An arginine sits in a loop of the target, a DUF1735 domain-containing protein from Flavobacteriia, beside a site made of short strands and the loops between them. The binder is a nanobody of 118 residues, numbered sequentially along the chain rather than by an antibody scheme. All structures and outcomes here are model predictions, and experiments might show something different.

Target sequence: MKKTFLFLLLILAFISACEKDDFCLQNPVTPRLVITFFDDTNRETPKKVQRFSLIAEGVVDSLFTNISTLDSVAIPLNPNALETKYTLKKNTVNGATVDNEIATFTITYDTEQEYVSRSCGYKVIFKNVAFSADANTWITEFTPTTLTTIDNQNSAHVQIFH

Starting nanobody: QVQLQESGGGLVQPGGSLRLSCAASGSISSIWAIGWYRQVPGKERELVATIIHGGETLFADSARGRFTISRGNAKNTVYLQMNNLKPEDTAVYYCWSFDVGRSFSATWGQGTQVTVSS

A model of the two together, with the target as the first chain:
Amino acid sequence: MKKTFLFLLLILAFISACEKDDFCLQNPVTPRLVITFFDDTNRETPKKVQRFSLIAEGVVDSLFTNISTLDSVAIPLNPNALETKYTLKKNTVNGATVDNEIATFTITYDTEQEYVSRSCGYKVIFKNVAFSADANTWITEFTPTTLTTIDNQNSAHVQIFH
Amino acid sequence: QVQLQESGGGLVQPGGSLRLSCAASGSISSIWAIGWYRQVPGKERELVATIIHGGETLFADSARGRFTISRGNAKNTVYLQMNNLKPEDTAVYYCWSFDVGRSFSATWGQGTQVTVSS
């Protein structure tokens, strides 16, 4: 009977191992654009954006408003278009416009579906990415201006100096 | 389309607590963020708290430390726990979601009144 018990334990171990690859354990999501913010006068120093607001262009919709704790943000790109445009604001005050600084940041790209797995299906990735900012008072520079591919969000894609 | 239904508003004394609920239904698989805004009459809507896809949370400066936001595991429900309420927290509270897969746009609930007065 010891051999039968050992055999059953081996079967249980195999069953557990086989189930791992057949299920989507991660939500296969379109990667977000990761932006990091740095001090323009000391470009290795992260710099939080005071009262930061982020608005998707095309509708009067804020993703968030008046957040002072961020020196990095991960924002969605529109997978059903070839362009995403955001209004970035700093120094936003509740109902007041004093010291409110505005920049429009535009991201252009091609989209491609990438196979993830049988159980997870496809995700959208972004290729031939280009960044631009309209004339503004607070974004001094950003880098890079182009990126070949955005297919994950494990690290920052764009650095903004302010 | 996404539908959002708020509940849990009401009248509370200063220092009290309320828990708001938002039930999301419909085409919810591509929601990037779900959370809460509030509006005082004559002012613009302002963020209170948001849960972003992947579990990251964001709070307005006015809410940080007093409010928490959480999501029910088995349900598409988001909770705003509001503690140590002040008269300046009196507003209509809206559930809000942002969809990135279908429409790349926001959806708003109908709103629930929160009144903090002695």

The nanobody initially meets the target through its three binding loops, CDR1 to CDR3, and part of its framework. Each variant carries two edits to the nanobody and is compared with the baseline, the best design so far.

The first variant changes phenylalanine 98 to valine and valine 100 to leucine, CDR3 residues that rest on the target's Leu63 and Pro76, respectively. The pair is predicted to be severely damaging. No reliable pose emerges, so the cause is uncertain, though losing a ring and lengthening its neighbor could each spoil the hydrophobic fit.

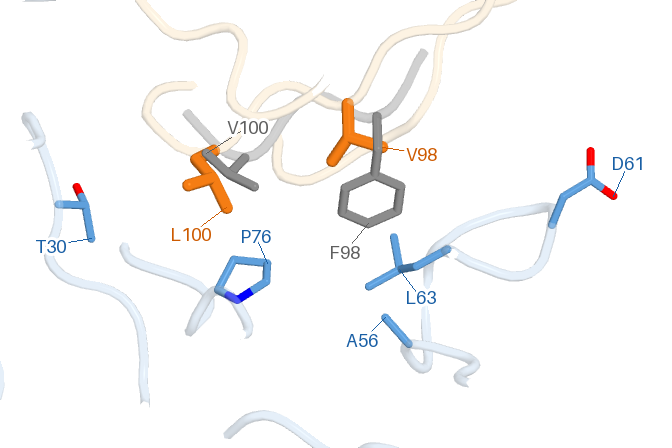
Phenylalanine 98 to valine and valine 100 to leucine near the target's Leu63 and Pro76, with old side chains in gray, new ones in orange and target residues in blue. Each close-up shows one of several predicted models, with close polar atoms joined by dashes; the discussion ignores those that don't recur across predictions.

Histidine 53 to asparagine, in CDR2, is paired with phenylalanine 104 to proline, in CDR3. The histidine grazes the target's Asn27 and Arg32, while the phenylalanine lies against its Pro76, Leu77, Asn78 and Thr84. This variant ranks far lower. The model cannot place it confidently; loss of the broad ring contact may contribute, but neither edit is tested alone.

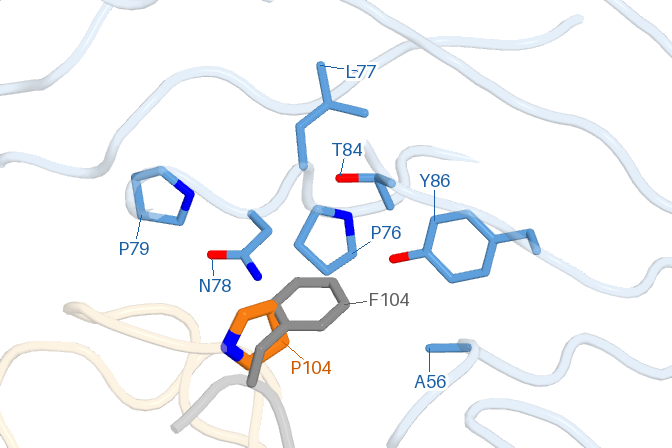
Phenylalanine 104 to proline, near the target's Pro76, Leu77, Asn78 and Thr84.

Next come histidine 53 to aspartate and glycine 54 to aspartate. The histidine has only its light contact with the target's Asn27 and Arg32, and the glycine has no steady partner. The variant comes out ahead in the prediction and becomes the baseline. Asp53 forms a salt bridge with the target's Arg32, whereas Asp54 finds no steady contact. Charge pairing plausibly outweighs a hydrogen bond lost between the binder's Asp61 and the target's Ser68.

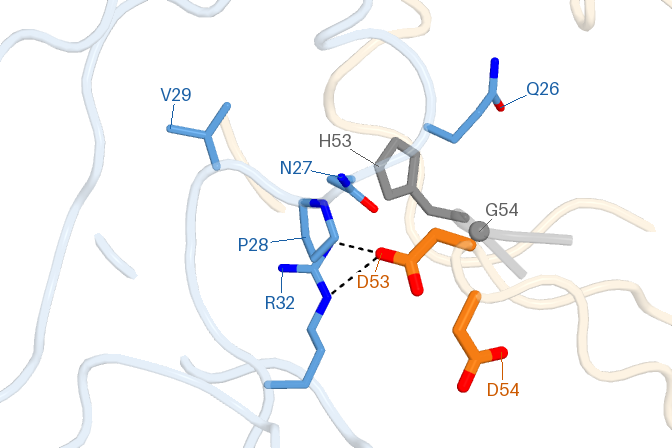
Histidine 53 and glycine 54 to aspartate, near the target's Asn27, Pro28 and Arg32.

Glutamate 56 to glutamine and arginine 102 to proline remove one charge each from CDR2 and CDR3. The glutamate brushes the target's Leu70, and the arginine's backbone hydrogen-bonds to its Asn80. Predicted affinity is higher, and both edits are kept. Gln56 lightly touches the target's Leu70, Ser72 and Val73, while Pro102 merely skims Asn80. These contacts do not explain the gain, although proline may stiffen the loop usefully.

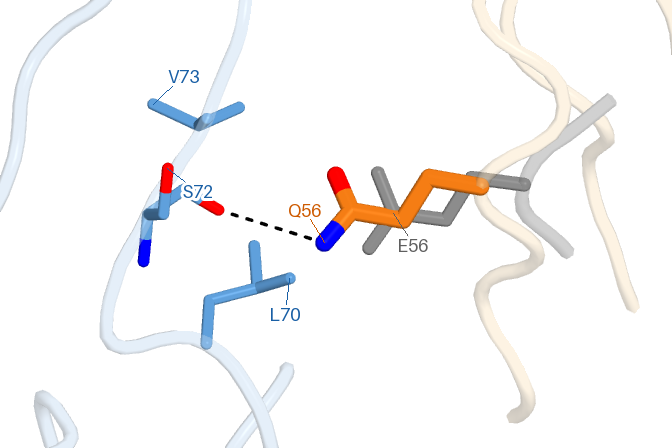
Glutamate 56 to glutamine, beside the target's Leu70, Ser72 and Val73.

Isoleucine 31 to tyrosine, in CDR1, accompanies phenylalanine 98 to proline. The isoleucine just reaches the target's Arg32, and the phenylalanine now spans its Val59, Leu63 and Pro76. The combination is computed to be strongly unfavorable. Tyr31 adds no contact, Pro98 retains only Leu63, and the binder's Gly101 loses its backbone hydrogen bond to the target's Asn80. Proline probably both covers less surface and distorts CDR3.

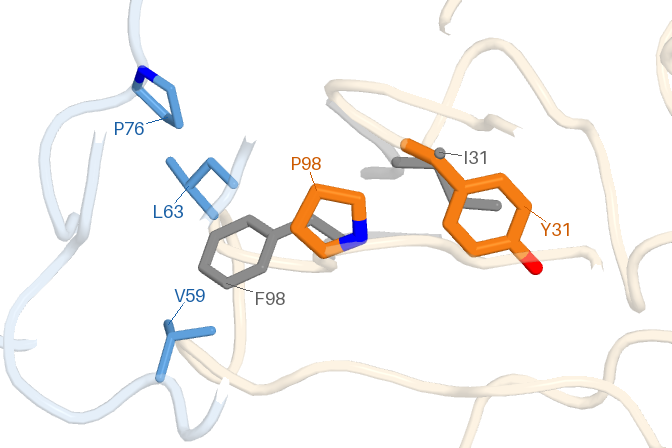
Phenylalanine 98 to proline and isoleucine 31 to tyrosine, with the target's Val59, Leu63 and Pro76.

Another variant takes leucine 58 to methionine and glycine 101 to serine. The leucine, in CDR2, sits against the target's Phe64, Ile67 and Leu70, and the glycine supplies the backbone bond to Asn80. The edits are predicted to be tolerated, without advantage, so the baseline stands. Met58 reaches the same three residues, Ser101 also bonds to Asn80, and the binder's Val100 picks up the target's Pro79. Each replacement seems to do its predecessor's job.

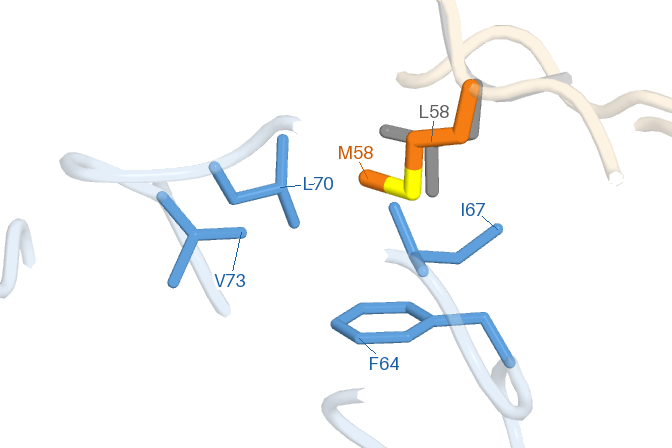
Leucine 58 to methionine, against the target's Phe64, Ile67 and Leu70.

Isoleucine 52 to leucine is combined with leucine 58 to tyrosine. The isoleucine grazes the target's Ala74, and the leucine covers its Phe64, Ile67 and Leu70. The variant ranks about level with the baseline and is not retained. Tyr58 keeps all three contacts and hydrogen-bonds to the backbone of the target's Ser72, while the binder's Leu52 and Thr50 both meet Phe64. The patch apparently has room for a ring, but the added contacts bring no predicted benefit.

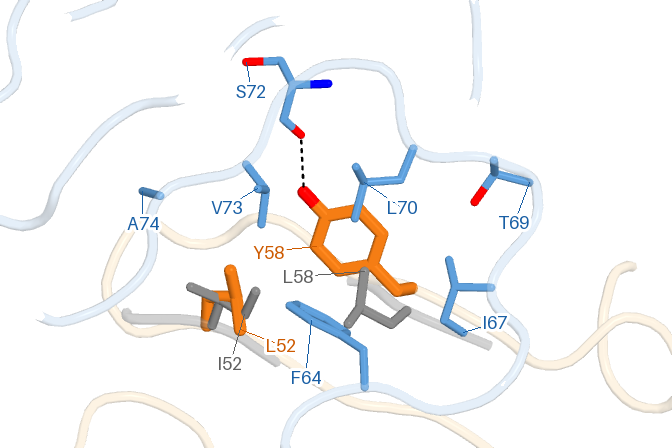
Leucine 58 to tyrosine and isoleucine 52 to leucine, near the target's Phe64, Ile67, Leu70, Ser72 and Ala74.

Tryptophan 32 to histidine, in CDR1, comes with alanine 106 to glycine, in CDR3. The tryptophan contacts the target's Arg32, Leu63, Phe64, Ile75 and Pro76 and hydrogen-bonds to the Ala74 backbone; the alanine has no steady partner. Predicted affinity is lower. His32 hydrogen-bonds to the target's Arg32 and still touches Pro76 but gives up the rest, and Gly106 only brushes the target's Val59. The smaller, more polar ring likely leaves hydrophobic surface uncovered.

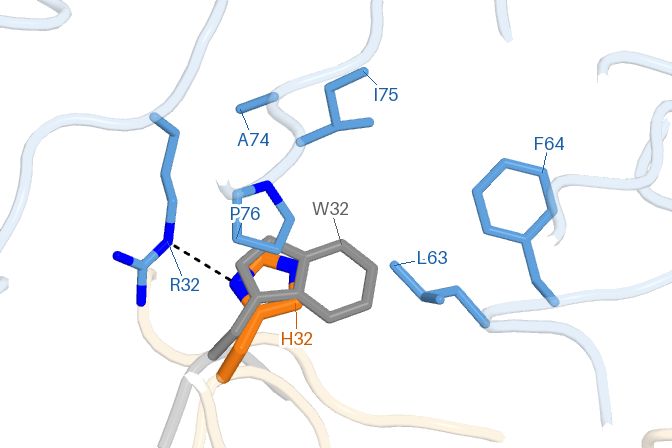
Tryptophan 32 to histidine, among the target's Arg32, Leu63, Phe64, Ala74, Ile75 and Pro76.

Aspartate 53 to arginine and phenylalanine 104 to glutamate alter the salt bridge to the target's Arg32 and the ring lying on its Val59, Pro76, Leu77 and Asn78. This variant comes out far behind in the prediction. It has no trustworthy pose, but on the baseline's geometry one edit would bring two positive charges together and the other would put a charge on largely nonpolar surface.

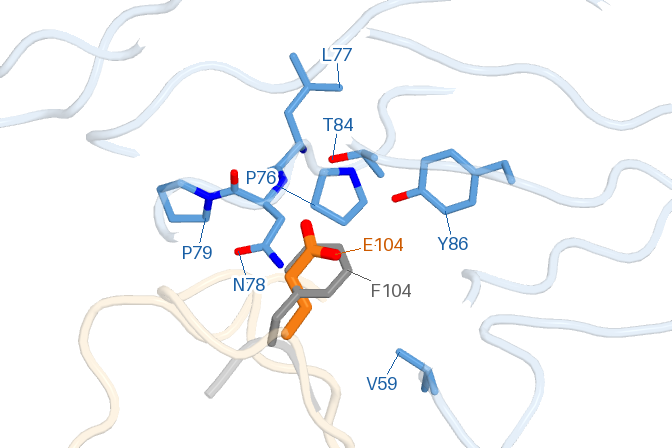
Phenylalanine 104 to glutamate, laid onto the baseline's pose near the target's Val59, Pro76, Leu77 and Asn78.

Phenylalanine 104 to tryptophan is tried with alanine 106 to serine. The phenylalanine has the contacts just described, and the alanine still has no steady one. The pair is computed to be favorable and joins the baseline. Trp104 covers the target's Pro76, Leu77, Asn78 and Thr84, and Ser106 hydrogen-bonds to its Asp61, though the binder's Phe98 loses touch with Pro76. The broader ring, the new bond or both could account for the gain.

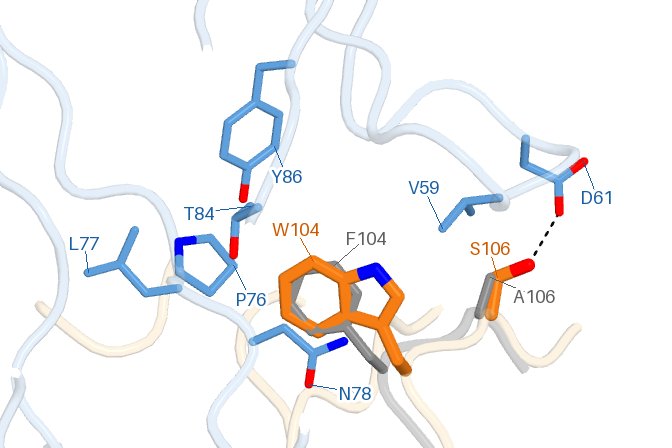
Phenylalanine 104 to tryptophan and alanine 106 to serine, with the target's Asp61, Pro76, Leu77, Asn78 and Thr84.

Phenylalanine 59 to isoleucine, in CDR2, is paired with tryptophan 104 to leucine. The phenylalanine skims the target's Ile67, and the tryptophan covers the stretch from Pro76 to Asn78, plus Thr84. The variant ranks lower. Ile59 keeps the light contact, but Leu104 holds only Pro76 and Asn78. The binder's Trp32 and Arg64 also lose the target's Phe64 and Thr69, respectively. Val100 gains the target's Pro79, apparently too little to offset the thinner packing.

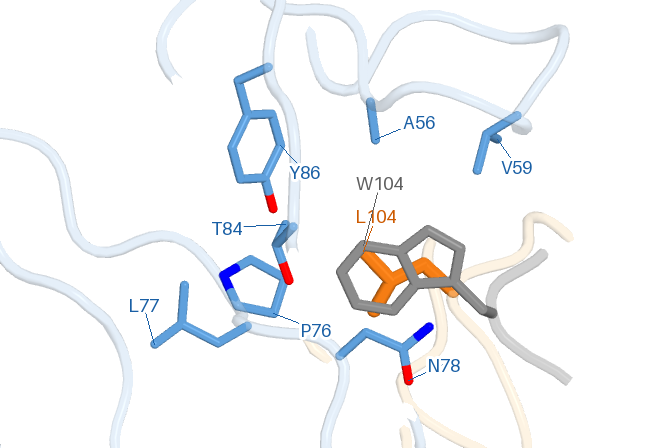
Tryptophan 104 to leucine, near the target's Pro76, Leu77, Asn78 and Thr84.

Leucine 58 to valine and phenylalanine 98 to leucine shrink two side chains, the first resting on the target's Phe64, Ile67 and Leu70, the second on its Val59 and Leu63. Predicted affinity is much lower. Val58 no longer reaches Leu70, and the binder's Leu47 loses Phe64, despite small gains elsewhere. Leu98 keeps both partners but may fill the space less well than a flat ring.

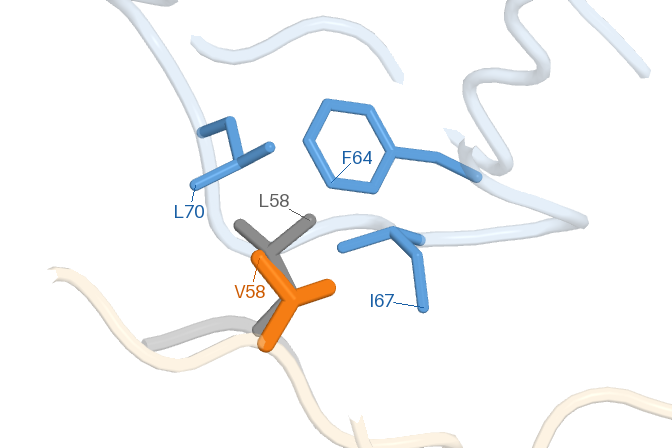
Leucine 58 to valine, beside the target's Phe64, Ile67 and Leu70.

Aspartate 53 to arginine now appears with valine 100 to leucine. The aspartate pairs with the target's Arg32, touches Pro28 and makes a backbone hydrogen bond to Asn27; the valine sits on Pro76. The prediction puts this variant far behind. Arg53 merely grazes the target's Val29, while Leu100 keeps Pro76. The binder's Asp54 takes over the salt bridge, but its Trp32 loses the target's Ala74 and Ile75, and its Gly101 loses Asn80. A bridge from the neighboring position seems unable to preserve the wider fit.

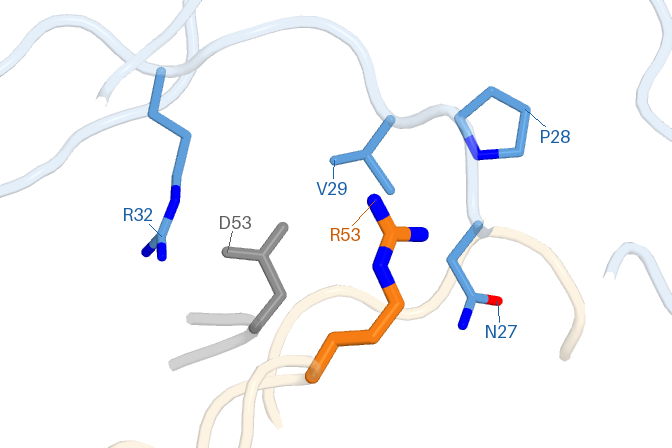
Aspartate 53 to arginine, near the target's Asn27, Pro28, Val29 and Arg32.

Glycine 101 to isoleucine and tryptophan 104 to proline replace the residue bonded to the target's Asn80 and the ring over its Pro76, Leu77, Asn78 and Thr84. Together they are predicted to be tolerated, and the baseline is unchanged. Pro104 makes only glancing contacts, but Ile101 settles on the target's Pro79, and the binder's Phe98, Val100 and Ser30 gain the target's Ala56, Asn78 and Arg32, respectively. This repacking may compensate for the ring, which would explain why proline fares better here than alongside Asn53.

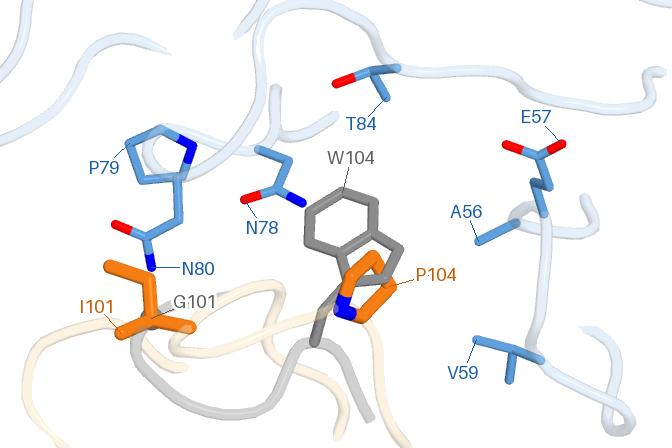
Tryptophan 104 to proline and glycine 101 to isoleucine, near the target's Val59, Asn78, Pro79 and Asn80.

Leucine 58 to methionine returns with serine 106 to glycine. The leucine covers the target's Phe64, Ile67 and Leu70, and the serine bonds to its Asp61. Predicted affinity is essentially unchanged, and neither edit is kept. Met58 preserves the packing; Gly106 loses the bond, while the binder's Trp96 and Ile52 gain the target's Asp61 and Ala74. The serine's bond thus looks dispensable, hinting that Trp104 supplied more of their shared gain.

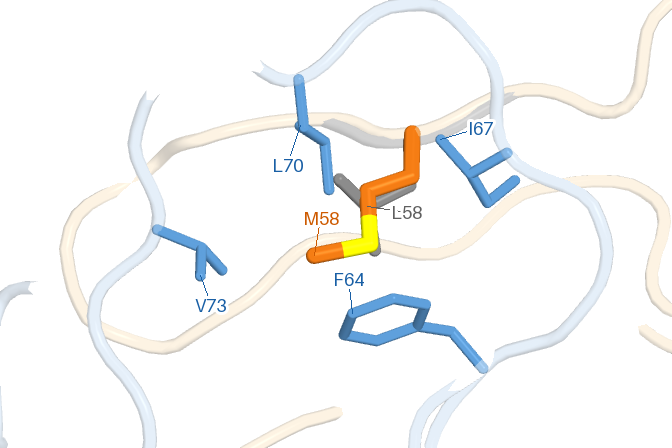
Leucine 58 to methionine, with the target's Phe64, Ile67, Leu70 and Val73.

Glutamine 56 to arginine is combined with phenylalanine 98 to tyrosine. The glutamine now hydrogen-bonds to the backbone of the target's Ser72, and the phenylalanine rests on its Val59 and Leu63. The variant comes out even in the prediction, leaving the baseline in place. Arg56 adds a second bond to Ser72, and Tyr98 keeps both partners and adds the target's Ser62. The binder's Trp32 and Tyr37 lose their bonds to the target's backbone, so gains and losses may cancel.

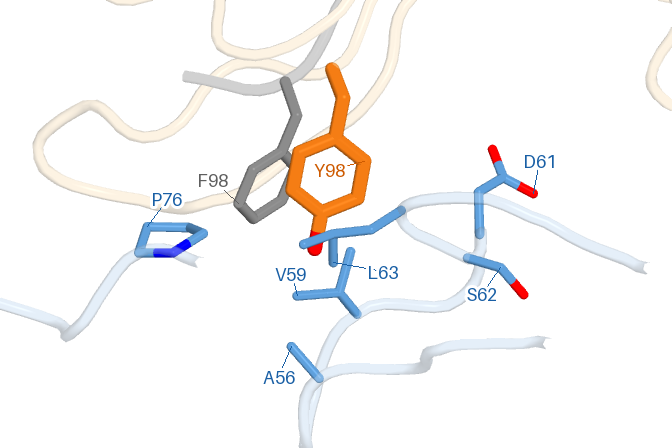
Phenylalanine 98 to tyrosine, near the target's Val59, Ser62 and Leu63.

Tryptophan 32 to isoleucine and tryptophan 104 to tyrosine change two large rings, one reaching from the target's Arg32 to its Leu63, Phe64 and Pro76, the other covering Pro76 to Asn78 and Thr84. The pair is predicted to be highly damaging. No dependable pose is found. Since position 104 accepts other residues in some settings, losing Trp32 is the likelier cause.

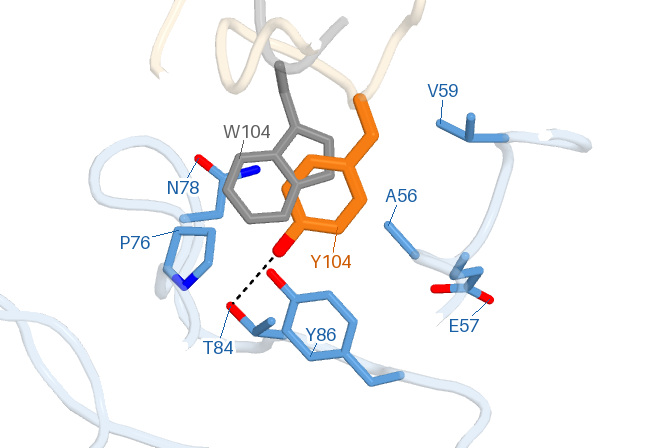
Tryptophan 104 to tyrosine, near the target's Pro76, Asn78 and Thr84.

The best design carries Asp53, Asp54, Gln56, Pro102, Trp104 and Ser106. It ranks far higher than the starting nanobody, and its interface is predicted with confidence.

Final sequence: QVQLQESGGGLVQPGGSLRLSCAASGSISSIWAIGWYRQVPGKERELVATIIDDGQTLFADSARGRFTISRGNAKNTVYLQMNNLKPEDTAVYYCWSFDVGPSWSSTWGQGTQVTVSS

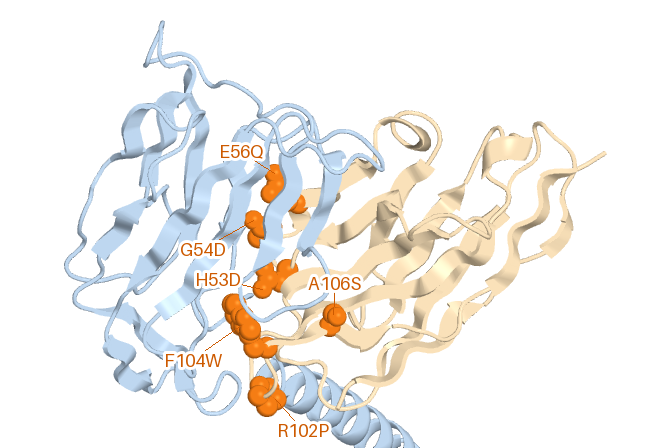
The final complex, with the target in pale blue, the binder in pale orange and side chains that differ from the start as orange spheres.

Against this target, the predictions favor broad hydrophobic coverage with a charge pair beside it, although paired edits leave individual contributions uncertain. The binder does best with tryptophan at 32, over the target's Leu63, Phe64, Ile75 and Pro76, and aspartate at 53, facing the target's Arg32. Position 98 favors an aromatic ring against the target's Val59 and Leu63, and position 58 a side chain long enough to reach its Leu70, such as leucine, methionine or tyrosine. Tryptophan suits position 104, though a repacked CDR3 can manage without it.

The binder's positions 56, 101 and 106 are more permissive, and extra hydrogen bonds do not reliably raise predicted affinity. The predictions argue against arginine at 53, smaller residues at 32 and nonaromatic ones at 98. They also cast doubt on valine at 58, leucine at 100 and glutamate at 104, each seen only alongside another suspect edit.